The site on this phage tail assembly protein from Selenomonadaceae poses a problem of mixed chemistry. Helices present greasy side chains beside polar and acidic ones, and the neighboring loops and strand expose backbone, so a binder must cover nonpolar surface without stranding polar groups. All structures and outcomes here are computed, with each effect judged by comparing predicted interfaces, and none is measured.

Target: MKKETVFETADGKKLHLSLNIRDMMAIERDIDCSLFAVMTDVGMGYMRSMTVKFTASVLRHAMPKGTTEEDAEKLIEEHCHAGGTLDGLNTVVLNTLFATGMFTPGKVEEAAEEK

Starting nanobody, numbered sequentially along its chain: QVQLVESGGGLVQAGDSLRLSCAASGRTDSIFLMAWFRQAPGKEREFVAAIMVVFGKTYYADSVRGRFTISKDNAKNTVNLRMNSLKSEDTAIYYCAAAPFSSLKNYRDPESYNYWGQGTQVTVSS

Computed backbone of the complex, before any changes:
Amino acid sequence: MKKETVFETADGKKLHLSLNIRDMMAIERDIDCSLFAVMTDVGMGYMRSMTVKFTASVLRHAMPKGTTEEDAEKLIEEHCHAGGTLDGLNTVVLNTLFATGMFTPGKVEEAAEEK
Amino acid sequence: QVQLVESGGGLVQAGDSLRLSCAASGRTDSIFLMAWFRQAPGKEREFVAAIMVVFGKTYYADSVRGRFTISKDNAKNTVNLRMNSLKSEDTAIYYCAAAPFSSLKNYRDPESYNYWGQGTQVTVSS
């Protein structure tokens, strides 16, 4: 059984976030980029793939069926206006992707430290 | 808010092993990275080890590589530091720290961490 992550927005709403393979395919279509490429950058600590569009796409597809792009955009806006940060949302988004278990890296511990 | 509580410090002999724990509570879903830092008397706080909490990737300072192991217990939001083959130069106050994703590129820099524990003393006598 696939585990969900639970996120409480800055305005107190609890979101139940989970991704299946169809969700991940929809995200790749939205961002026109492979999620493996994104997660490779993440493993190196690079933020270039962490666009607002990426964040909105993951949130949209991790939330219940019927969630729209506009719903995800409003969520980001409301979170930030209530004192939350985009960095906090991006952390939740990345943790949701990692929780799928599909992006477990090899043992490349040293390569990410200096390069 | 995130709260971090360290435990497991103490006085040991050189060559001994010790296990530190850091329990995280509060709004922990936004934590991406947890780390151990240490500070010896009269010295600056230095990086020891870090772990991507959900992902499990680990990082170590050269001075502890092969001797220390950082690990996570997802069931309890706890990160552990197992310290083997302790030396007198490992004597310090050990601090647990936590940070969001944006801090990953500067994981060795204590200023990149948003949340800190109060520290636990580790003393290694020769």
């Amino acid at each position: 059984m696939k585990k969900e992550t639970v996120f409480e927005t800055a305005d107190g709403k609890k979101l139940h976030l989970s991704l299946n393979i169809r969700d991940m395919m929809a995200i790749e279509r939205d961002i026109d980029c492979s999620l493996f490429a994104v997660m490779t950058d993440v493993g190196m600590g690079y933020m270039r793939s962490m666009t607002v569009k990426f964040t909105a796409s993951v949130l949209r597809h991790a939330m219940p069926k019927g969630t729209t792009e506009e719903d995800a955009e409003k969520l980001i806006e409301e979170h930030c206006h209530a004192g939350g940060t985009l960095d906090g949302l991006n952390t939740v988004v990345l943790n949701t992707l990692f929780a799928t278990g599909m992006f477990t890296p090899g043992k490349v511990e040293e390569a990410a430290e200096e390069k | 808010q995130v709260q971090l509580v360290e435990s497991g410090g103490g006085l040991v002999q050189a060559g001994d092993s010790l296990r530190l724990s850091c329990a995280a509570s509060g709004r922990t879903d936004s934590i991406f990275l947890m780390a151990w830092f240490r500070q010896a008397p009269g010295k600056e706080r230095e990086f020891v080890a870090a772990i991507m909490v959900v992902f499990g990737k680990t990082y170590y300072a050269d001075s502890v590589r092969g001797r220390f192991t950082i690990s996570k217990d997802n069931a309890k939001n706890t990160v552990n530091l197992r310290m083997n083959s302790l030396k007198s130069e490992d004597t310090a106050i050990y601090y647990c720290a936590a940070a969001p994703f944006s801090s990953l590129k500067n994981y060795r820099d204590p200023e990149s961490y948003n949340y800190w524990g109060q520290g636990t003393q580790v003393t290694v006598s020769s």

Round 1 makes the edits S30N, T58Y and F101H. Ser30 in CDR1 grazes target Thr91, Thr58 in CDR2 has no steady contact, and Phe101 in CDR3 lies against target Val42, Gly45, Met47 and Leu94. The variant ranks lower and has no reliable pose. Polar histidine may suit that greasy pocket poorly, but the edits cannot be separated.

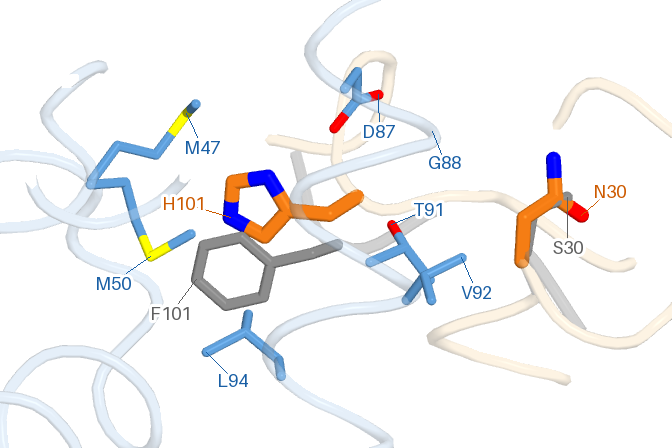
F101H and S30N, overlaid on the earlier pose near target Met47, Thr91 and Leu94, with old side chains gray, new ones orange and target residues blue. These views use one predicted model apiece and draw its polar contacts as dashes; only those that persist from model to model count as bonds in the text.

Round 2 tests S102E in CDR3, where the serine touches target Met47 and hydrogen-bonds to Asp87. The result is a predicted loss, with no dependable pose. Glutamate probably removes a side-chain donor while bringing negative charge up to an acid.

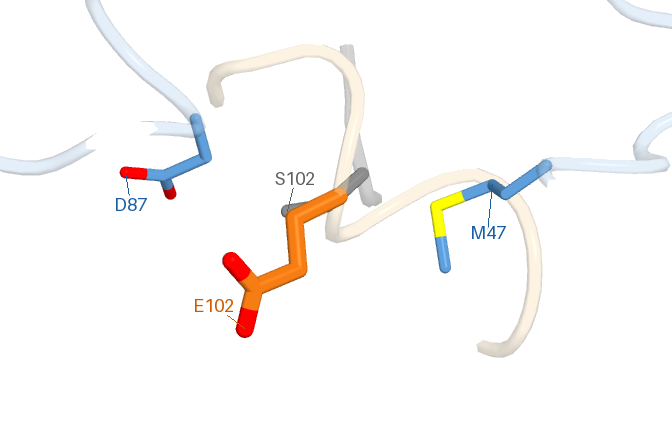
S102E beside target Met47 and Asp87.

Round 3 tests K105R in CDR3, where the lysine rests on target Gly45. The variant is predicted to bind much more tightly and becomes the working design. Arg105 covers target Gly45 and Tyr46 and hydrogen-bonds to the Met44 backbone, while binder Asp29 gains contact with target Val92. The flat guanidinium may fit this exposed loop better than lysine's amine.

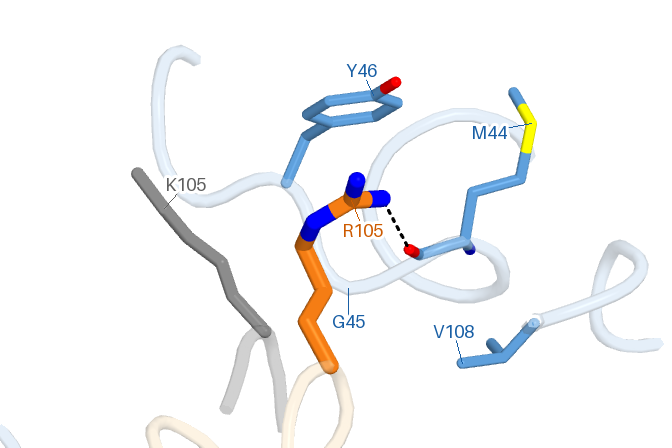
K105R with target Met44, Gly45, Tyr46 and Val108.

Round 4 makes M52V in CDR2, shortening a side chain that meets target Phe98 and Pro105. The edit is predicted to be tolerated but brings no gain, so methionine stays. Val52 has no steady contact, which suggests that this packing is dispensable.

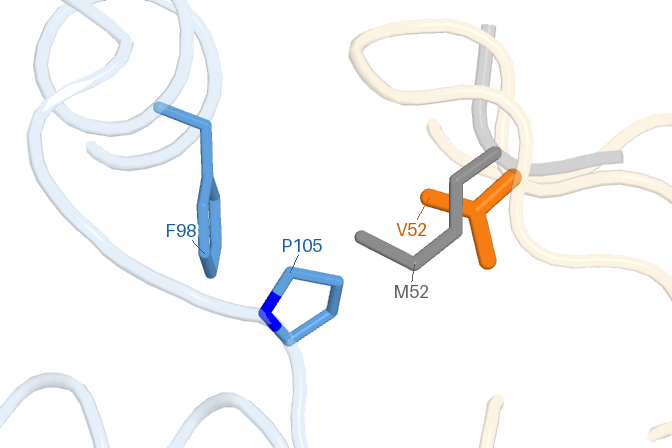
M52V near target Phe98 and Pro105.

Round 5 combines S30N, F32Y and R105N. Ser30 touches target Gly88, Phe32 in CDR1 lies on Thr91 and Phe98, and Arg105 holds the loop around Gly45. A large predicted loss follows, without a credible pose. Burying the tyrosine hydroxyl could be costly, although no edit is isolated.

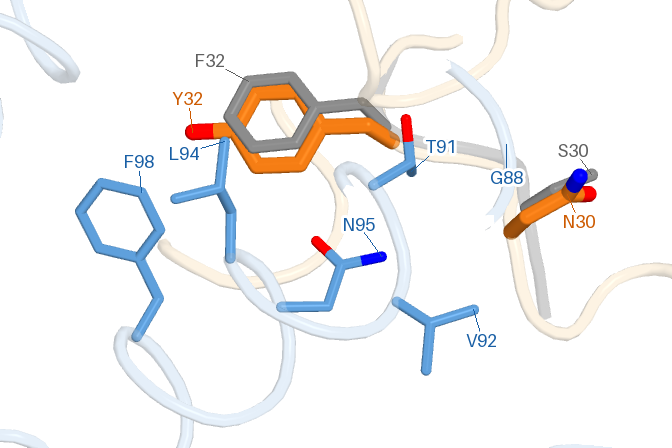
F32Y and S30N, overlaid on the earlier pose near target Gly88, Thr91 and Phe98.

Round 6 alters CDR3 with L104F, Y107L and R108K. Leu104 and Tyr107 both touch target Val108, the leucine also meets Gly45, and binder Arg108 forms a salt bridge with target Glu110. The variant ranks far lower. No pose is secure enough to show whether added bulk, a lost ring or the altered cation is responsible.

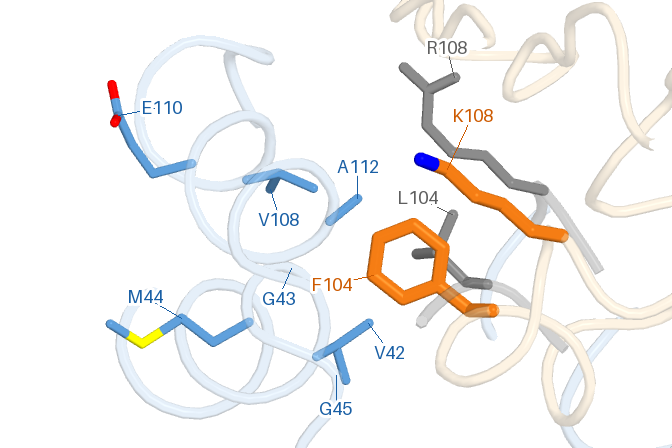
L104F and R108K near target Gly45, Val108 and Glu110.

Round 7 introduces D29R, S102D and L104Q. Asp29 in CDR1 contacts target Phe7, Val92 and the Glu8 backbone, Ser102 bonds to Asp87, and Leu104 touches Gly45 and Val108. The set is predicted to be severely damaging, and its placement is uncertain. An acid facing target Asp87 is again a plausible cause, though the other edits may contribute.

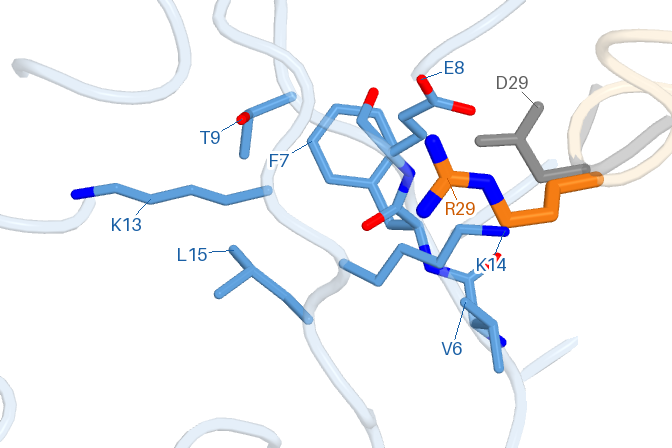
D29R, overlaid on the earlier pose beside target Val6, Phe7 and Glu8.

Round 8 tests Y59R in CDR2, where the tyrosine only brushes target Val108. This is expected to be a much weaker binder, and no reliable pose emerges. So light a contact does not explain the loss; the ring may instead support the nanobody's own loops.

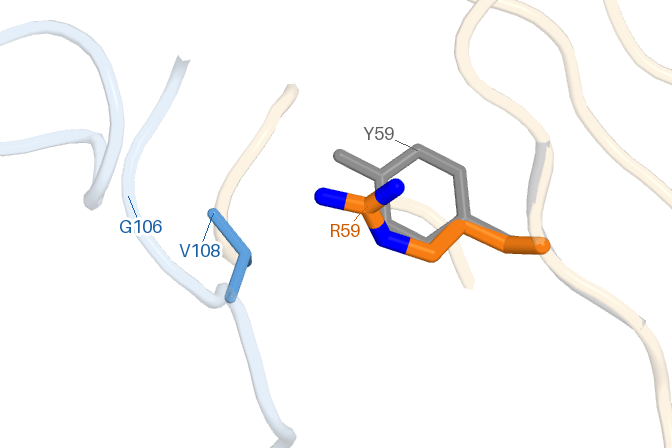
Y59R, overlaid on the earlier pose near target Gly106 and Val108.

Round 9 makes K57I in CDR2, replacing a lysine that skims target Pro105 and Gly106. The variant is predicted to bind more weakly. Ile57 settles on target Pro105, and binder Phe101 loses its packing on target Thr91. These shifts offer no clear explanation, though a branched hydrophobe may suit this edge position poorly.

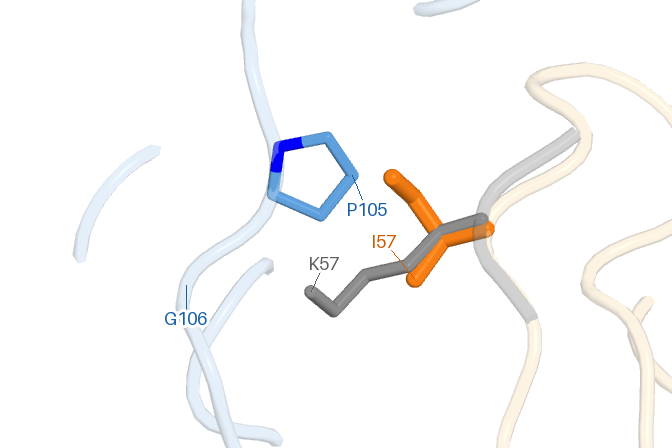
K57I beside target Pro105 and Gly106.

Round 10 combines S30L, F55L and Y107K. Ser30 touches target Gly88, Phe55 in CDR2 covers Phe98, Thr104 and Pro105, and Tyr107 meets Val108. The outcome is a predicted gain, and all three edits enter the working design. Leu30 keeps target Gly88, Leu55 keeps Phe98 and Pro105, and Lys107 forms a salt bridge with Glu113, although Phe101 loses packing on Thr91. The charge pair may help, but the credit belongs to the set.

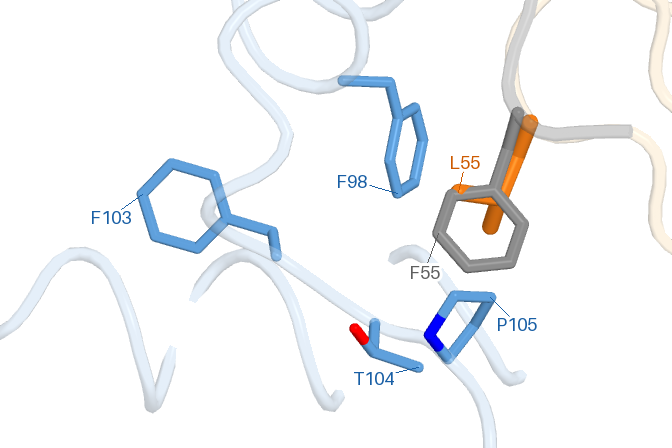
F55L with target Phe98, Phe103, Thr104 and Pro105.

Round 11 tests R105N alone, with the arginine now lying on target Gly45 and Tyr46. The predicted effect is neutral, and arginine is retained. Asn105 touches target Gly45 and hydrogen-bonds to its backbone, perhaps offsetting the lost Tyr46 contact. This points toward the other edits as the source of the loss in round 5.

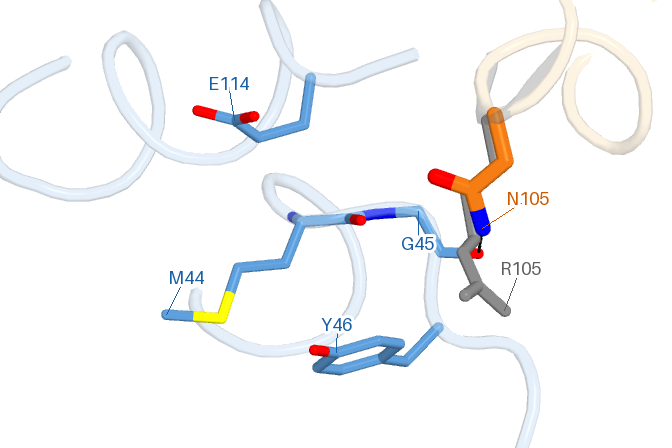
R105N near target Met44, Gly45 and Tyr46.

Round 12 makes D29S, where the aspartate touches target Phe7 and bonds to the Glu8 backbone. The variant ranks about level and is not adopted. Ser29 makes only glancing contacts, while binder Arg27 gives up a salt bridge with target Glu8 and gains packing on Thr9. This edge of the interface appears able to rearrange at little cost.

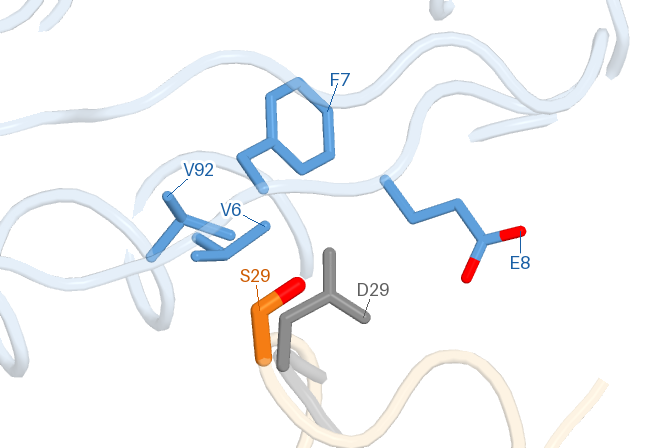
D29S with target Val6, Phe7, Glu8 and Val92.

Round 13 tests F32I, replacing the ring that rests on target Thr91 and Phe98. Binding is predicted to be far weaker. Ile32 contacts target Leu94, Asn95 and Phe98 instead, and binder Phe101 and Leu104 both lose target Gly45. The ring's shape probably helps seat CDR3 as well, which hydrophobicity alone does not achieve.

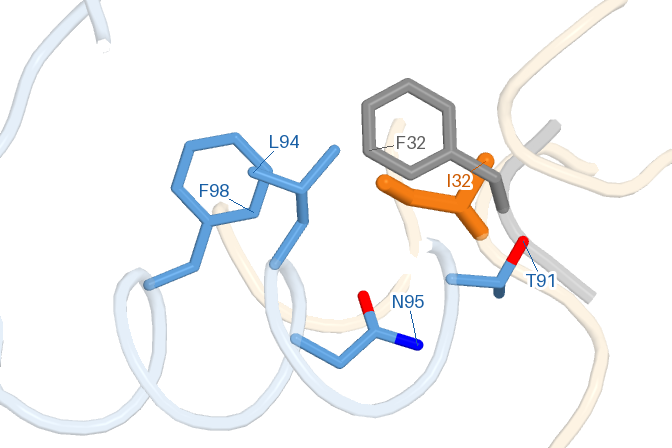
F32I among target Thr91, Leu94, Asn95 and Phe98.

Round 14 introduces P100L, F101L and K107P in CDR3. Pro100 lies on target Asp87, Phe101 fills the pocket by Val42, Met47 and Leu94, and Lys107 pairs with Glu113. The predicted loss is large, with no trustworthy pose. Moving a proline could reshape the loop, and removing the ring or the charge could add to the cost.

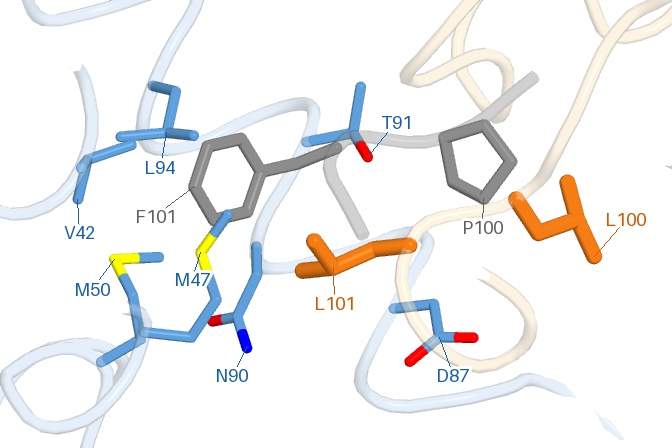
F101L and P100L near target Val42, Met47, Asp87 and Leu94.

Round 15 combines F32L, L55I and K107N. Phe32 meets target Thr91 and Phe98, Leu55 meets Phe98 and Pro105, and Lys107 pairs with Glu113. The variant is expected to be a weaker binder. Ile55 preserves its contacts and Phe101 regains packing on target Thr91, but Leu32 only grazes the helix and Asn107 has no steady partner. The missing ring and salt bridge are the likelier causes.

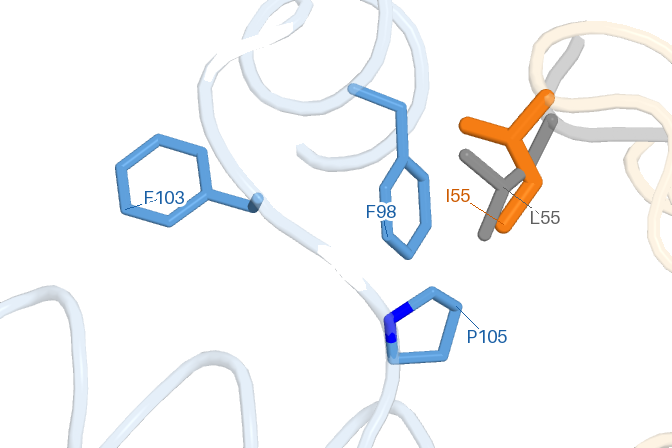
L55I beside target Phe98, Phe103 and Pro105.

Round 16 makes L55K, P100V and S102A. Leu55 covers target Phe98 and Pro105, while Pro100 and Ser102 both engage Asp87. The variant ranks much lower and cannot be placed with confidence. A charge on a greasy patch, a looser loop and a missing hydroxyl are all possible reasons.

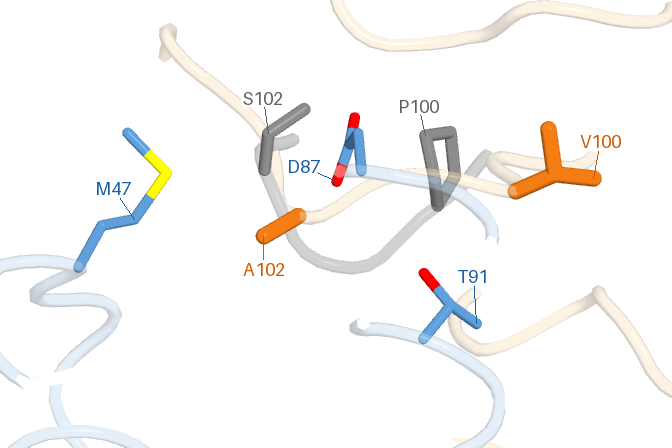
S102A and P100V, overlaid on the earlier pose near target Met47, Asp87 and Thr91.

Round 17 tests R105S, shortening the side chain that covers target Gly45 and Tyr46. The edit is predicted to be tolerated, without improvement, so the working design stands. Ser105 scarcely reaches target Gly45, while binder Ser102 gains packing on target Met47. Arginine appears dispensable in this background, and the contacts do not fully explain its earlier advantage over lysine.

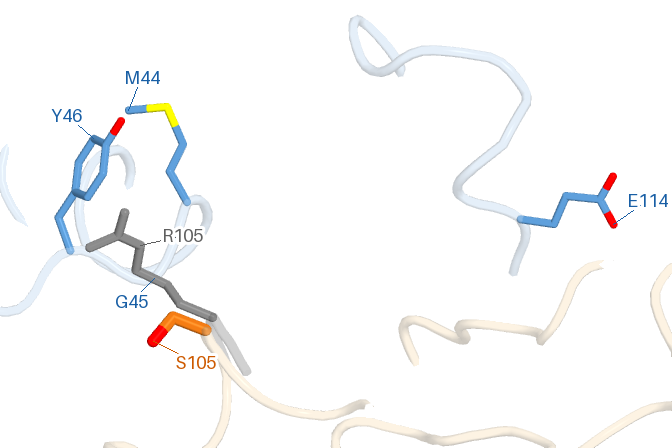
R105S near target Met44, Gly45 and Tyr46.

Round 18 introduces D29V, K57F and Y59K. Asp29 contacts target Phe7 and the Glu8 backbone, Lys57 has no steady partner, and Tyr59 brushes Glu113. The combination is predicted to be highly damaging and yields no reliable pose. The CDR2 edits resemble those disfavored in rounds 8 and 9, but their shares are unknown.

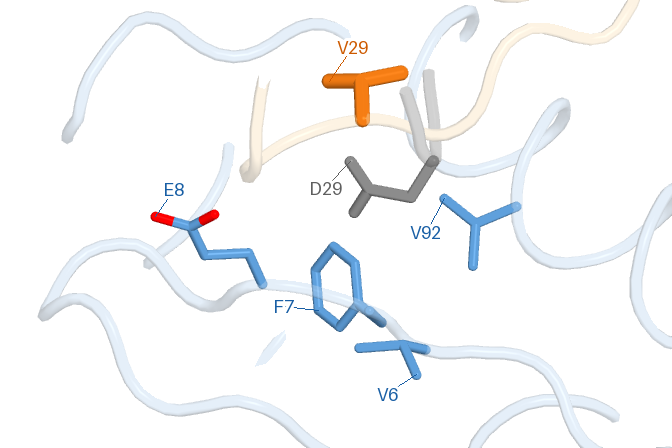
D29V, overlaid on the earlier pose beside target Val6, Phe7 and Glu8.

The best design overall comes from round 10 and carries S30L, F55L, K105R and Y107K. It is predicted to bind much more tightly than the starting nanobody, with moderate confidence in the modelled interface.

Final design: QVQLVESGGGLVQAGDSLRLSCAASGRTDLIFLMAWFRQAPGKEREFVAAIMVVLGKTYYADSVRGRFTISKDNAKNTVNLRMNSLKSEDTAIYYCAAAPFSSLRNKRDPESYNYWGQGTQVTVSS

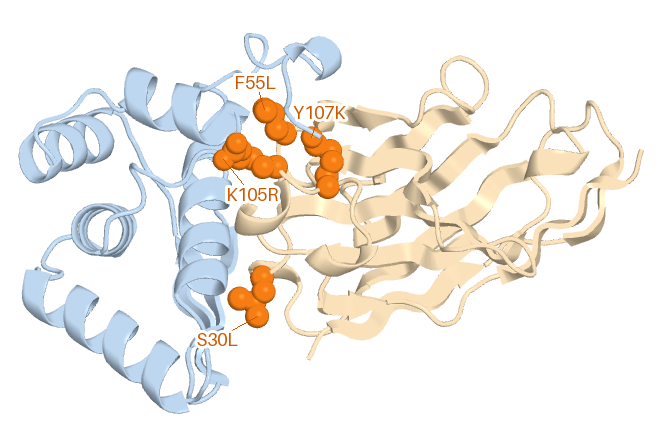
The final complex, with the target pale blue, the binder pale orange and side chains that differ from the start as orange spheres.

For this target, the predictions favor a nonpolar core with well-matched polar contacts around it. Binder Phe32 lies on target Thr91 and Phe98, and binder Phe101 fills the pocket formed by target Val42, Met47 and Leu94. The case for phenylalanine is direct at position 32, whereas position 101 changes only alongside other edits. Binder Val54 and Leu55 extend the hydrophobic cover over target Phe98, and target Asp87 is best met by a small hydrogen-bond donor, Ser102, next to Pro100.

At the rim, the predictions favor the set containing binder Leu30, Leu55 and Lys107, whose charge pairs with target Glu113. Arginine outranks lysine at binder position 105, although asparagine and serine do about as well as arginine in the final background. Positions 29 and 52 tolerate serine and valine, respectively. The changes to avoid are an acid at binder position 102, an aliphatic replacement for Phe32, isoleucine at 57 and arginine at 59, the last two showing that a residue with little target contact is not necessarily free to change.